# Reading a minibinder interface on bleomycin resistance protein

The surface this binder covers on bacterial bleomycin resistance protein is mostly β-strand, with tyrosines and valines bordered by charged side chains. The 66-residue minibinder lays its second helix across this surface, while a loop and its first strand run along the edge.

Target: MSQQEIVWNRMVPELTVTDFAASLNFYVEVLGFSIIIRREQPDFAYLALGDAQLMLEHYQDDGWNTAELIRPFGRGVNFQIEVDDIAPLVARLQAHGIPLYRPLRDNTYRVNDAEVCQRECLVQDPDGYLLRFSQYME

Starting binder: SLSPEERLDREDRKSFALKVLRLVHPLLSDADPGTEINPEPLPGGRVRIRFGDFEIVVPLAEVERQ

Modelled complex:
């Protein structure tokens, strides 16, 4: 695999998924992640969206599952992902009929004499892993 | 109306405010509406940032990196 310009994050979540093709399509085509590394046997992908990085691996009985996996996966965990513009992502989710876990919301804050905004939405992937997308703007 | 110099200063304050929010927002509680965020410079190139009942002290370089 070519790693010429890749800077690997020091912490990268690896998500076990039950339908790899569906999950890969969700992250790439709907959310806009890029595939950095792709392997098979087992199906695996290293994905990036800007500086956010995560991995998908197809479920294996002898994997590091810690216990029986019961949907929704990732209970008690969420992943906060900053994006430059959340609107295209929300539009693609809507176009694919994918409901938001929490709808798009703007949160305005006063920092001394300035007002600045954090825009966010939450969505679950096909196995239930909770993603929190954030955009910071004036 | 603002002079060109005043407009540039205002833009710098907004840019800094956005960087402060980016740094602090992950630390805020969802149940903490309307929190004001108050950065203050400290000696030695540090910034004290107060929000709600909390405060942190970080290097100015850390804020600028946001």
């Amino acid at each position: 695999m070519s790693q010429q310009e890749i800077v690997w994050n020091r912490m990268v979540p690896e998500l076990t998924v039950t339908d790899f093709a569906a999950s890969l399509n969700f992250y790439v085509e709907v959310l806009g992640f890029s595939i950095i590394i792709r392997r098979e046997q087992p199906d695996f992908a290293y994905l990036a969206l800007g500086d956010a990085q995560l991995m998908l691996e197809h479920y294996q009985d002898d994997g590091w599952n810690t216990a029986e996996l019961i949907r929704p996966f990732g209970r008690g965990v969420n992943f906060q992902i900053e994006v430059d513009d959340i609107a295209p992502l929300v539009a693609r989710l809507q176009a694919h009929g994918i409901p938001l876990y929490r709808p798009l919301r703007d949160n305005t804050y006063r920092v001394n004499d300035a007002e600045v905004c954090q825009r966010e939405c939450l969505v679950q992937d096909p196995d239930g892993y909770l993603l929190r997308f954030s955009q910071y703007m004036e | 109306s603002l002079s060109p110099e005043e407009r540039l200063d205002r833009e710098d304050r907004k840019s800094f405010a956005l960087k402060v929010l980016r740094l602090v927002h992950p630390l805020l509680s969802d149940a903490d509406p309307g929190t004001e965020i108050n950065p203050e410079p400290l000696p030695g190139g540090r910034v004290r940032i107060r929000f709600g009942d909390f405060e942190i002290v970080v290097p100015l370089a850390e804020v600028e990196r946001q």

All structures and binding changes here come from computation, and none has been checked by experiment. Each candidate carries mutations made to the incumbent, the best design so far, and is compared with it. Mutations are always in the binder, and residues numbered 80 or above belong to the target.

## Candidate 1

Binder P39, in the first strand, rests against target V111 and N112 and hydrogen-bonds to N112 through its backbone. Is P39->K expected to be affinity-enhancing or affinity-reducing?

Prediction: Neither, so the incumbent stays. Lysine loses the packing on N112 but keeps the V111 contact and the backbone bond. Its charge finds no partner, which may be why little changes.

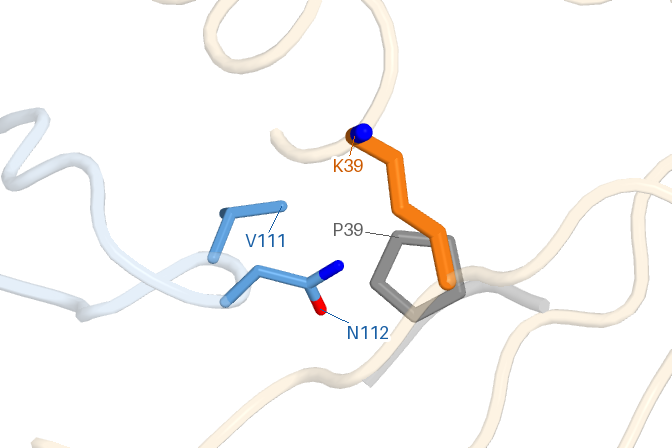
P39->K beside target V111 and N112, with the old side chain gray, the new one orange and target residues blue. In every panel, a dashed line is a polar contact in that particular model; some don't hold up in repeat predictions, and the text doesn't count them.

## Candidate 2

In the second helix, K14 lies against target E138 and A17 against V111. Going by predicted binding, is K14->W/A17->G something I'd regret ordering?

Prediction: Probably; binding gets worse. Tryptophan reaches M137 and E138, while glycine only grazes V111 and V116. Losing a positive charge near a glutamate could hurt, as could putting flexible glycine in a helix, but the two effects cannot be separated.

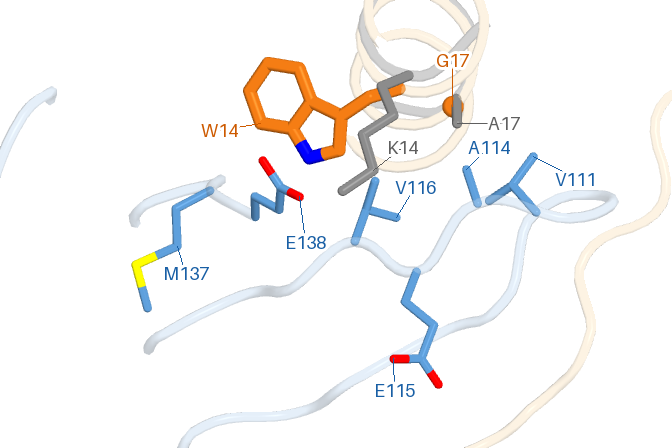
K14->W/A17->G with target V111, A114, E115, V116, M137 and E138.

## Candidate 3

Helix residue R22 forms a salt bridge with target E82 and leans on Y136, while loop residue L28 contacts Y109. Does R22->Q/L28->A retain, exceed or fall short of the incumbent's predicted binding?

Prediction: Retains it, and the incumbent stays. Glutamine hydrogen-bonds to E82 and still meets Y136, but alanine has no lasting target contact. New interactions, including binder S29 with R132 and F51 with Y109, may compensate.

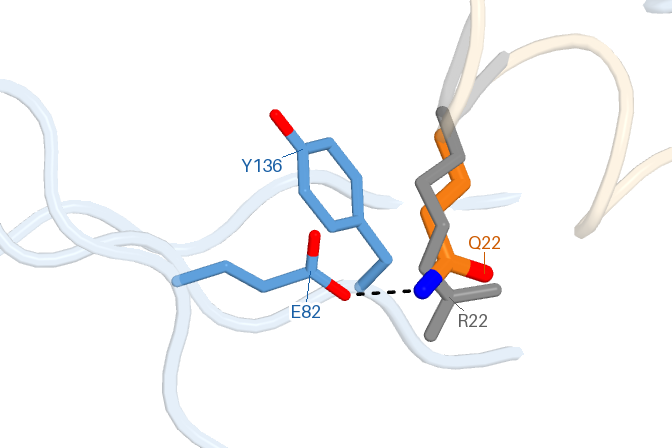
The R22->Q mutation with target E82 and Y136.

## Candidate 4

R22 still pairs with target E82 and lies on Y136. Is R22->F expected to strengthen or weaken binding?

Prediction: Expected to weaken it. Phenylalanine touches both residues but offers the carboxylate neither a charge nor a hydrogen bond. Together with the glutamine result, this suggests that E82 wants a polar partner.

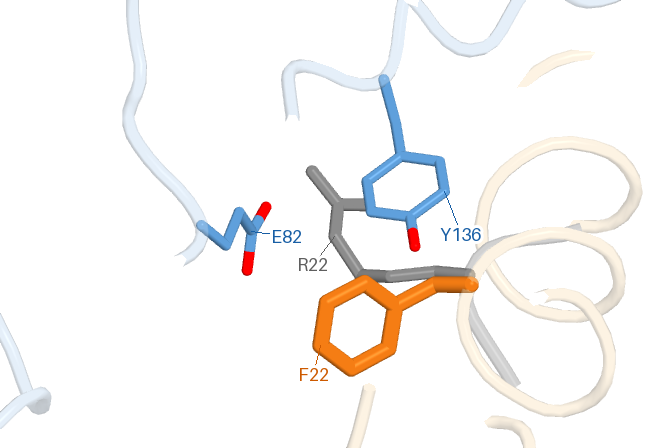
R22->F against target E82 and Y136.

## Candidate 5

L28 sits in the loop after the second helix, touching target Y109. Would I regret ordering L28->M, as far as modelled binding goes?

Prediction: No, binding improves, and this becomes the incumbent. Methionine also contacts Y109, and its flexible, unbranched chain may fit the ring better. Backbone pairing shifts too: binder T35 gains a bond to R110 as I37 loses one to N112.

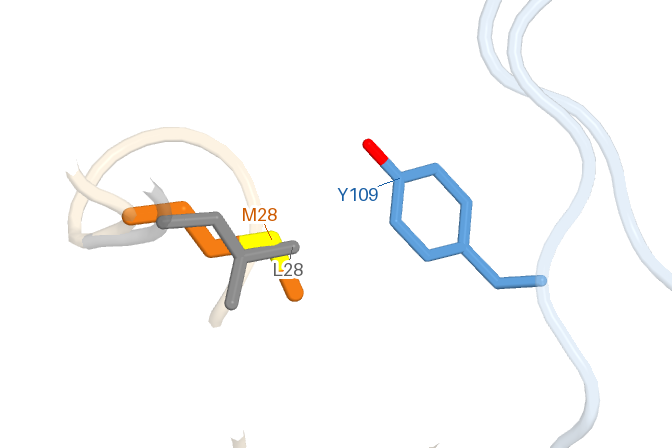
L28->M beside target Y109.

## Candidate 6

Loop residue T35 makes a backbone hydrogen bond with target R110. Does T35->S match, beat or trail the incumbent's computed binding?

Prediction: Matches it, so threonine stays. Serine keeps the bond, as one might expect when the main chain does the work. Binder D30 gains a salt bridge with R132, to no evident benefit.

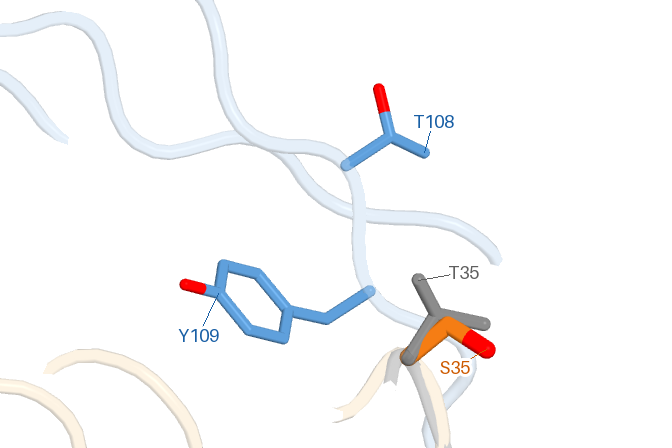
T35->S near target T108 and Y109.

## Candidate 7

Helix residue L21 nestles among target Y109, V116, C117 and Y136, and M28 touches Y109. Is L21->V/M28->L expected to raise or lower affinity?

Prediction: Expected to lower it. The shorter valine no longer reaches C117, and binder A17 and I37 lose their contacts with V116 and V111, respectively. Looser packing is a plausible cause, but this candidate also undoes the favorable methionine, so valine cannot take all the blame.

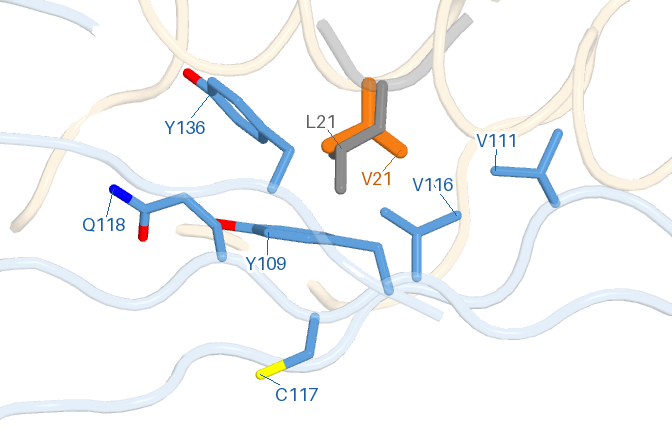
The L21->V mutation among target Y109, V111, V116, C117, Q118 and Y136.

## Candidate 8

On the helix, R13 forms a salt bridge with target D113, and A17 sits against V111 and V116. Judged on predicted binding, is R13->F/A17->E an order I'd regret?

Prediction: Probably; binding declines. Phenylalanine makes no stable target contact, and glutamate lies against V111 and A114, leaving V116. The lost salt bridge, the charge placed beside nonpolar residues, or both could be responsible.

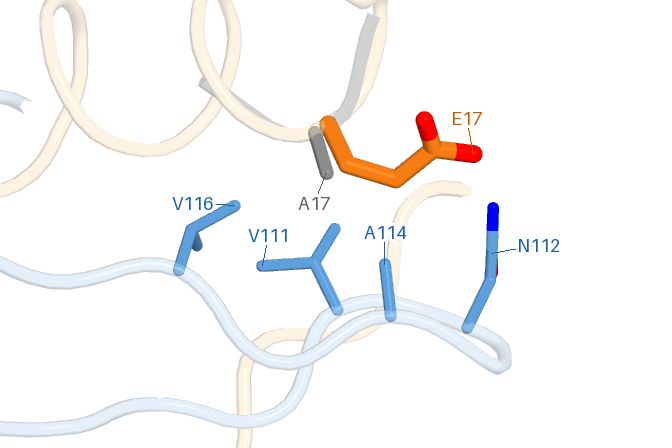
The A17->E mutation with target V111, N112, A114 and V116.

## Candidate 9

The methyl group of A17 meets target V111 and V116. Does A17->D alone retain, exceed or fall short of the incumbent's modelled binding?

Prediction: Falls far short. Aspartate keeps V111 and hydrogen-bonds to N112 but loses V116. Partly burying a carboxylate probably costs more than the new bond repays, and aspartate is also a poor helix former.

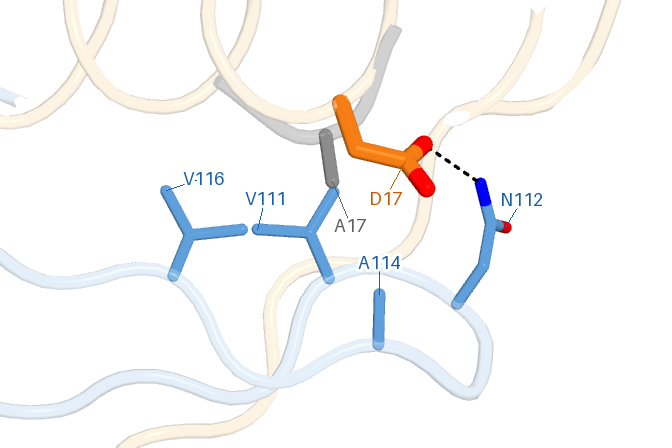
A17->D with target V111, N112, A114 and V116.

## Candidate 10

P26, at the end of the second helix, only brushes target Q80 and Y136. Is P26->D expected to enhance or reduce affinity?

Prediction: Expected to reduce it sharply. Aspartate gains a salt bridge with R132, while backbone pairing shifts from T35 with R110 to I37 with N112. These contacts do not explain the drop. Proline may be shaping the turn out of the helix.

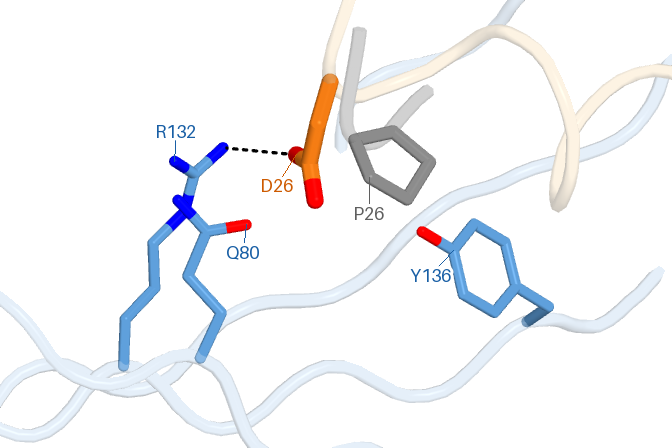
P26->D near target Q80, R132 and Y136.

## Candidate 11

In the incumbent, strand residue P39 rests on target V111 and N112. Is P39->V something I'd regret ordering, in terms of computed binding?

Prediction: No, it improves binding and becomes the incumbent. Valine gives up that packing but bonds to N112 through its backbone. Binder G34 and I37 pair with the backbones of T108 and N112, while T35 releases R110. Valine's preference for strands may help this edge settle against the target.

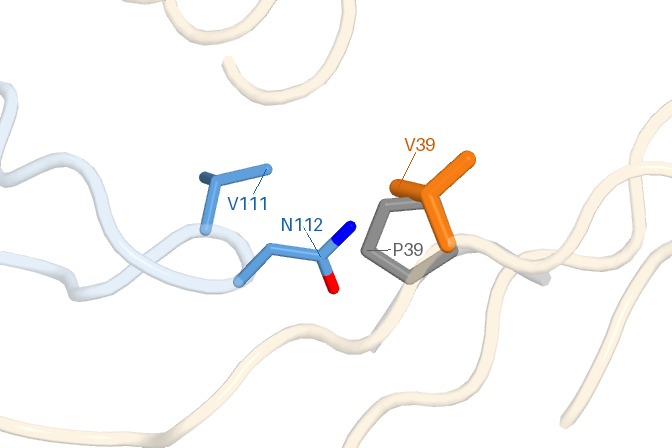
P39->V beside target V111 and N112.

## Candidate 12

Helix residue V20 packs against target V111. Does V20->M equal, surpass or fall below the incumbent's predicted binding?

Prediction: Falls far below it. Methionine still touches V111, so the contacts offer no explanation. The longer chain may be hard to accommodate where the binder's helix and strand converge on that valine.

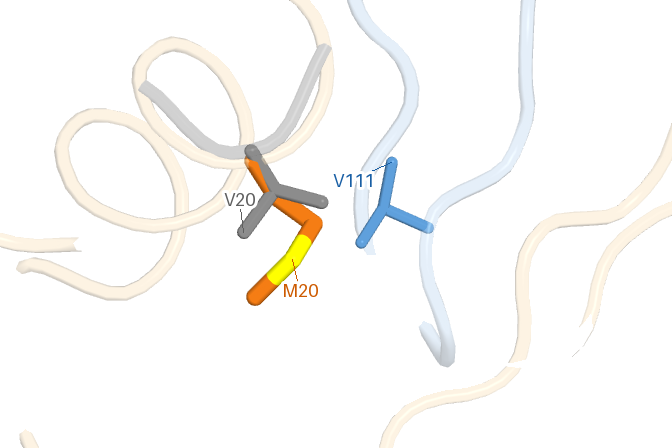
V20->M against target V111.

## Candidate 13

In the loop, P33 lightly touches target R105, N107 and T108, and E36 grazes R110. Is P33->A/E36->D expected to be affinity-enhancing or affinity-reducing?

Prediction: Expected to be enhancing, and both mutations are carried forward. Both new residues remain peripheral, but binder D30 gains salt bridges with R102 and R105. Hydrogen bonds from H25 to Y109 and from G34 to T108 disappear. The loop may have settled into a better position, though neither mutation can be credited alone.

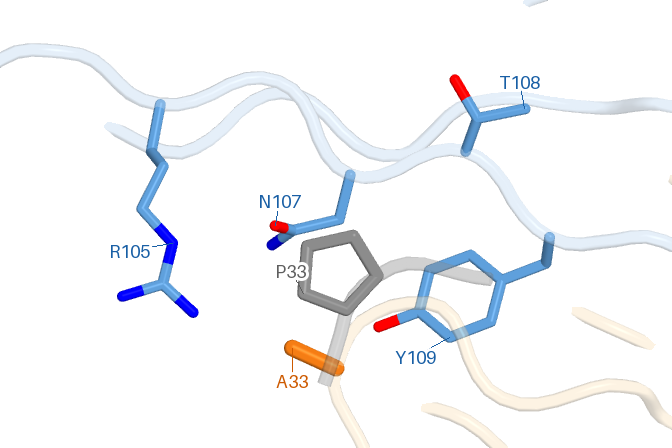
The P33->A mutation near target R105, N107, T108 and Y109.

## Candidate 14

Helix residue K14 now lies against target E115 and E138 and hydrogen-bonds to the E115 backbone. On predicted binding, would I regret ordering K14->Y?

Prediction: Probably; binding weakens. Tyrosine touches A114 and E138 but loses the hydrogen bond. This acidic edge seems to suit lysine better than an aromatic ring, which also fits the earlier tryptophan candidate.

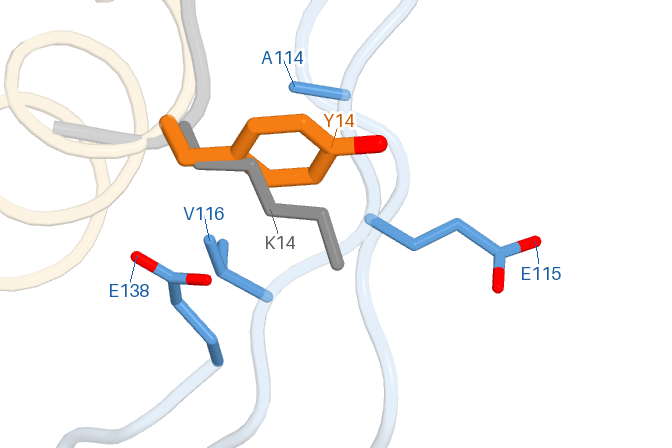
K14->Y with target A114, E115, V116 and E138.

## Candidate 15

Loop residue A33 skims target R105, N107 and Y109. Does A33->V retain, exceed or fall short of the incumbent's computed binding?

Prediction: Retains it, so alanine stays. Valine settles against N107, while binder D30 loses its salt bridge with R105. The changes may cancel, or neither may matter much.

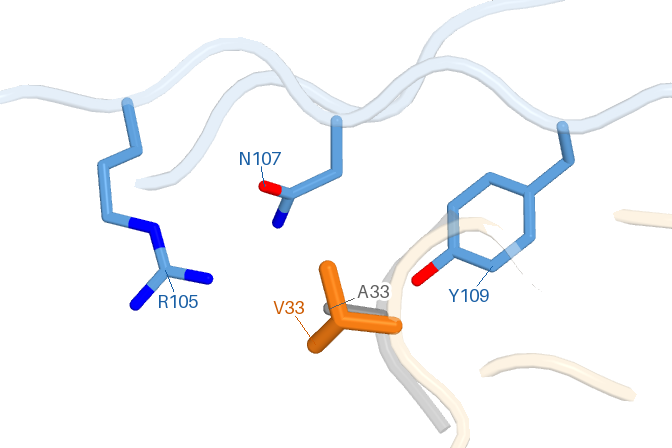
A33->V near target R105, N107 and Y109.

## Candidate 16

L18, in the middle of the helix, contacts target V116, Y136 and M137. Is L18->P expected to raise or lower affinity?

Prediction: Expected to lower it greatly. Proline touches V116 and E138 but loses Y136 and M137, and neighboring K14 and A17 lose contacts too. Lacking a backbone NH, proline probably distorts the helix as well as removing leucine's nonpolar bulk.

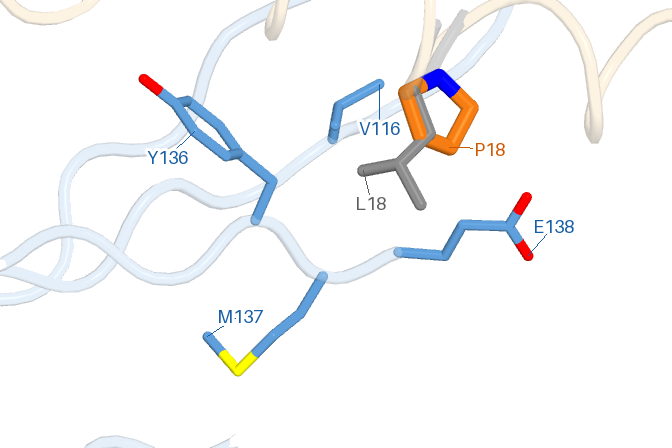
L18->P with target V116, Y136, M137 and E138.

## Candidate 17

A17 still sits against target V111 and V116. Is A17->V an order I'd regret, going by modelled binding?

Prediction: Very likely; binding gets much worse. Valine contacts V111 and A114 but loses V116, as glutamate did. Since even a nonpolar replacement fares badly, the space appears to fit little more than a methyl group.

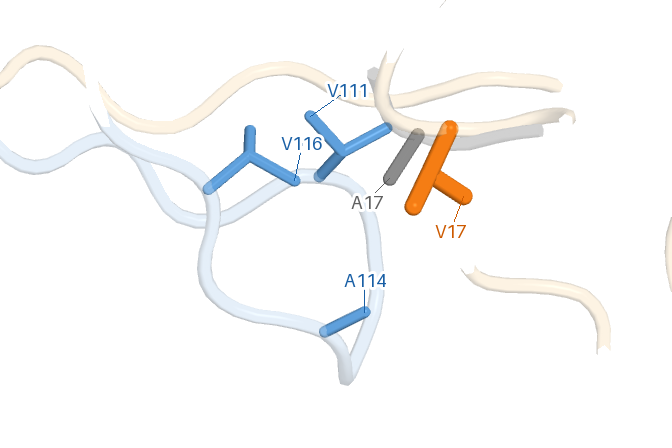
A17->V with target V111, A114 and V116.

## Candidate 18

Strand residue V39 hydrogen-bonds to target N112 through its backbone. Does V39->I match, beat or trail the incumbent's predicted binding?

Prediction: Trails it, so valine stays. Isoleucine keeps the bond and adds packing on V111 and N112. Both residues favor strands, and the contacts leave the decline unexplained, although the extra bulk might disturb the fit.

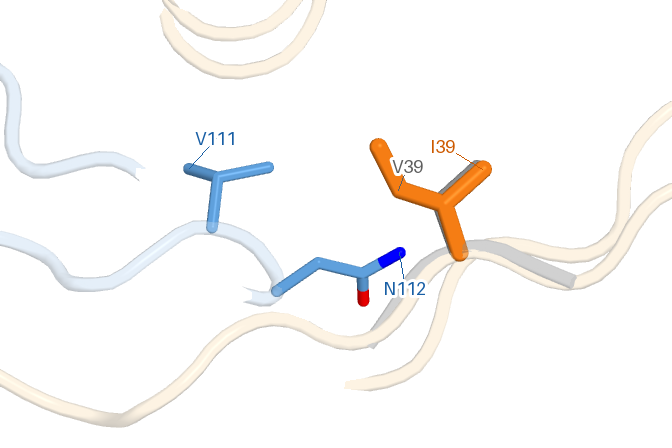
V39->I beside target V111 and N112.

## The final design

The best design is candidate 13, carrying L28->M/P33->A/E36->D/P39->V. It is predicted to bind far better than the start, with a confidently modelled interface.

Final binder: SLSPEERLDREDRKSFALKVLRLVHPLMSDADAGTDINVEPLPGGRVRIRFGDFEIVVPLAEVERQ

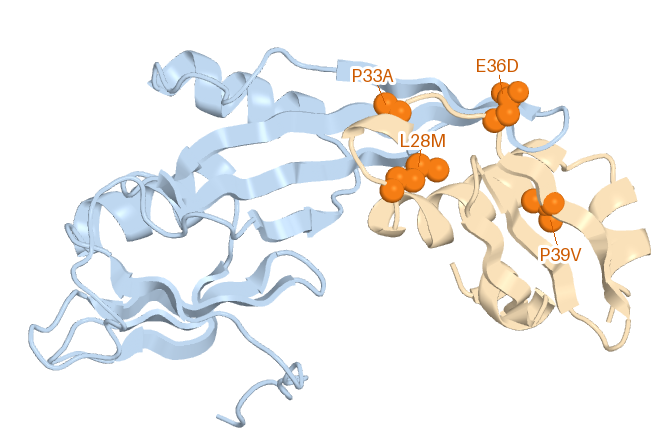
The final complex, with the target pale blue, the binder pale orange and side chains that differ from the start as orange spheres.

## What this target wants

The predictions favor an intact helix laid over target Y109, V111, V116 and Y136. Binder L18 and L21 supply nonpolar bulk, while position 17 does best with alanine and position 20 with compact valine. H25, never mutated, touches both tyrosines and hydrogen-bonds to Q118 and Y136.

Around that core, the models favor polar partners for acidic residues: R13 for target D113, K14 near E115 and E138, and R22 for E82, where glutamine may also serve.

Beyond the helix, they favor keeping P26 and placing methionine at 28 against Y109. Binder I37 and V39 hold the target's edge through backbone bonds to R110 and N112, with valine the best residue tried at 39. A33 and D36 help as a pair, possibly by bringing D30 toward R102 and R105.

The predictions argue against aromatics at 14 or 22, charge or added bulk at 17, proline at 18, methionine at 20 and aspartate at 26. A new contact alone is not enough, since several candidates gain one and are still predicted to bind worse.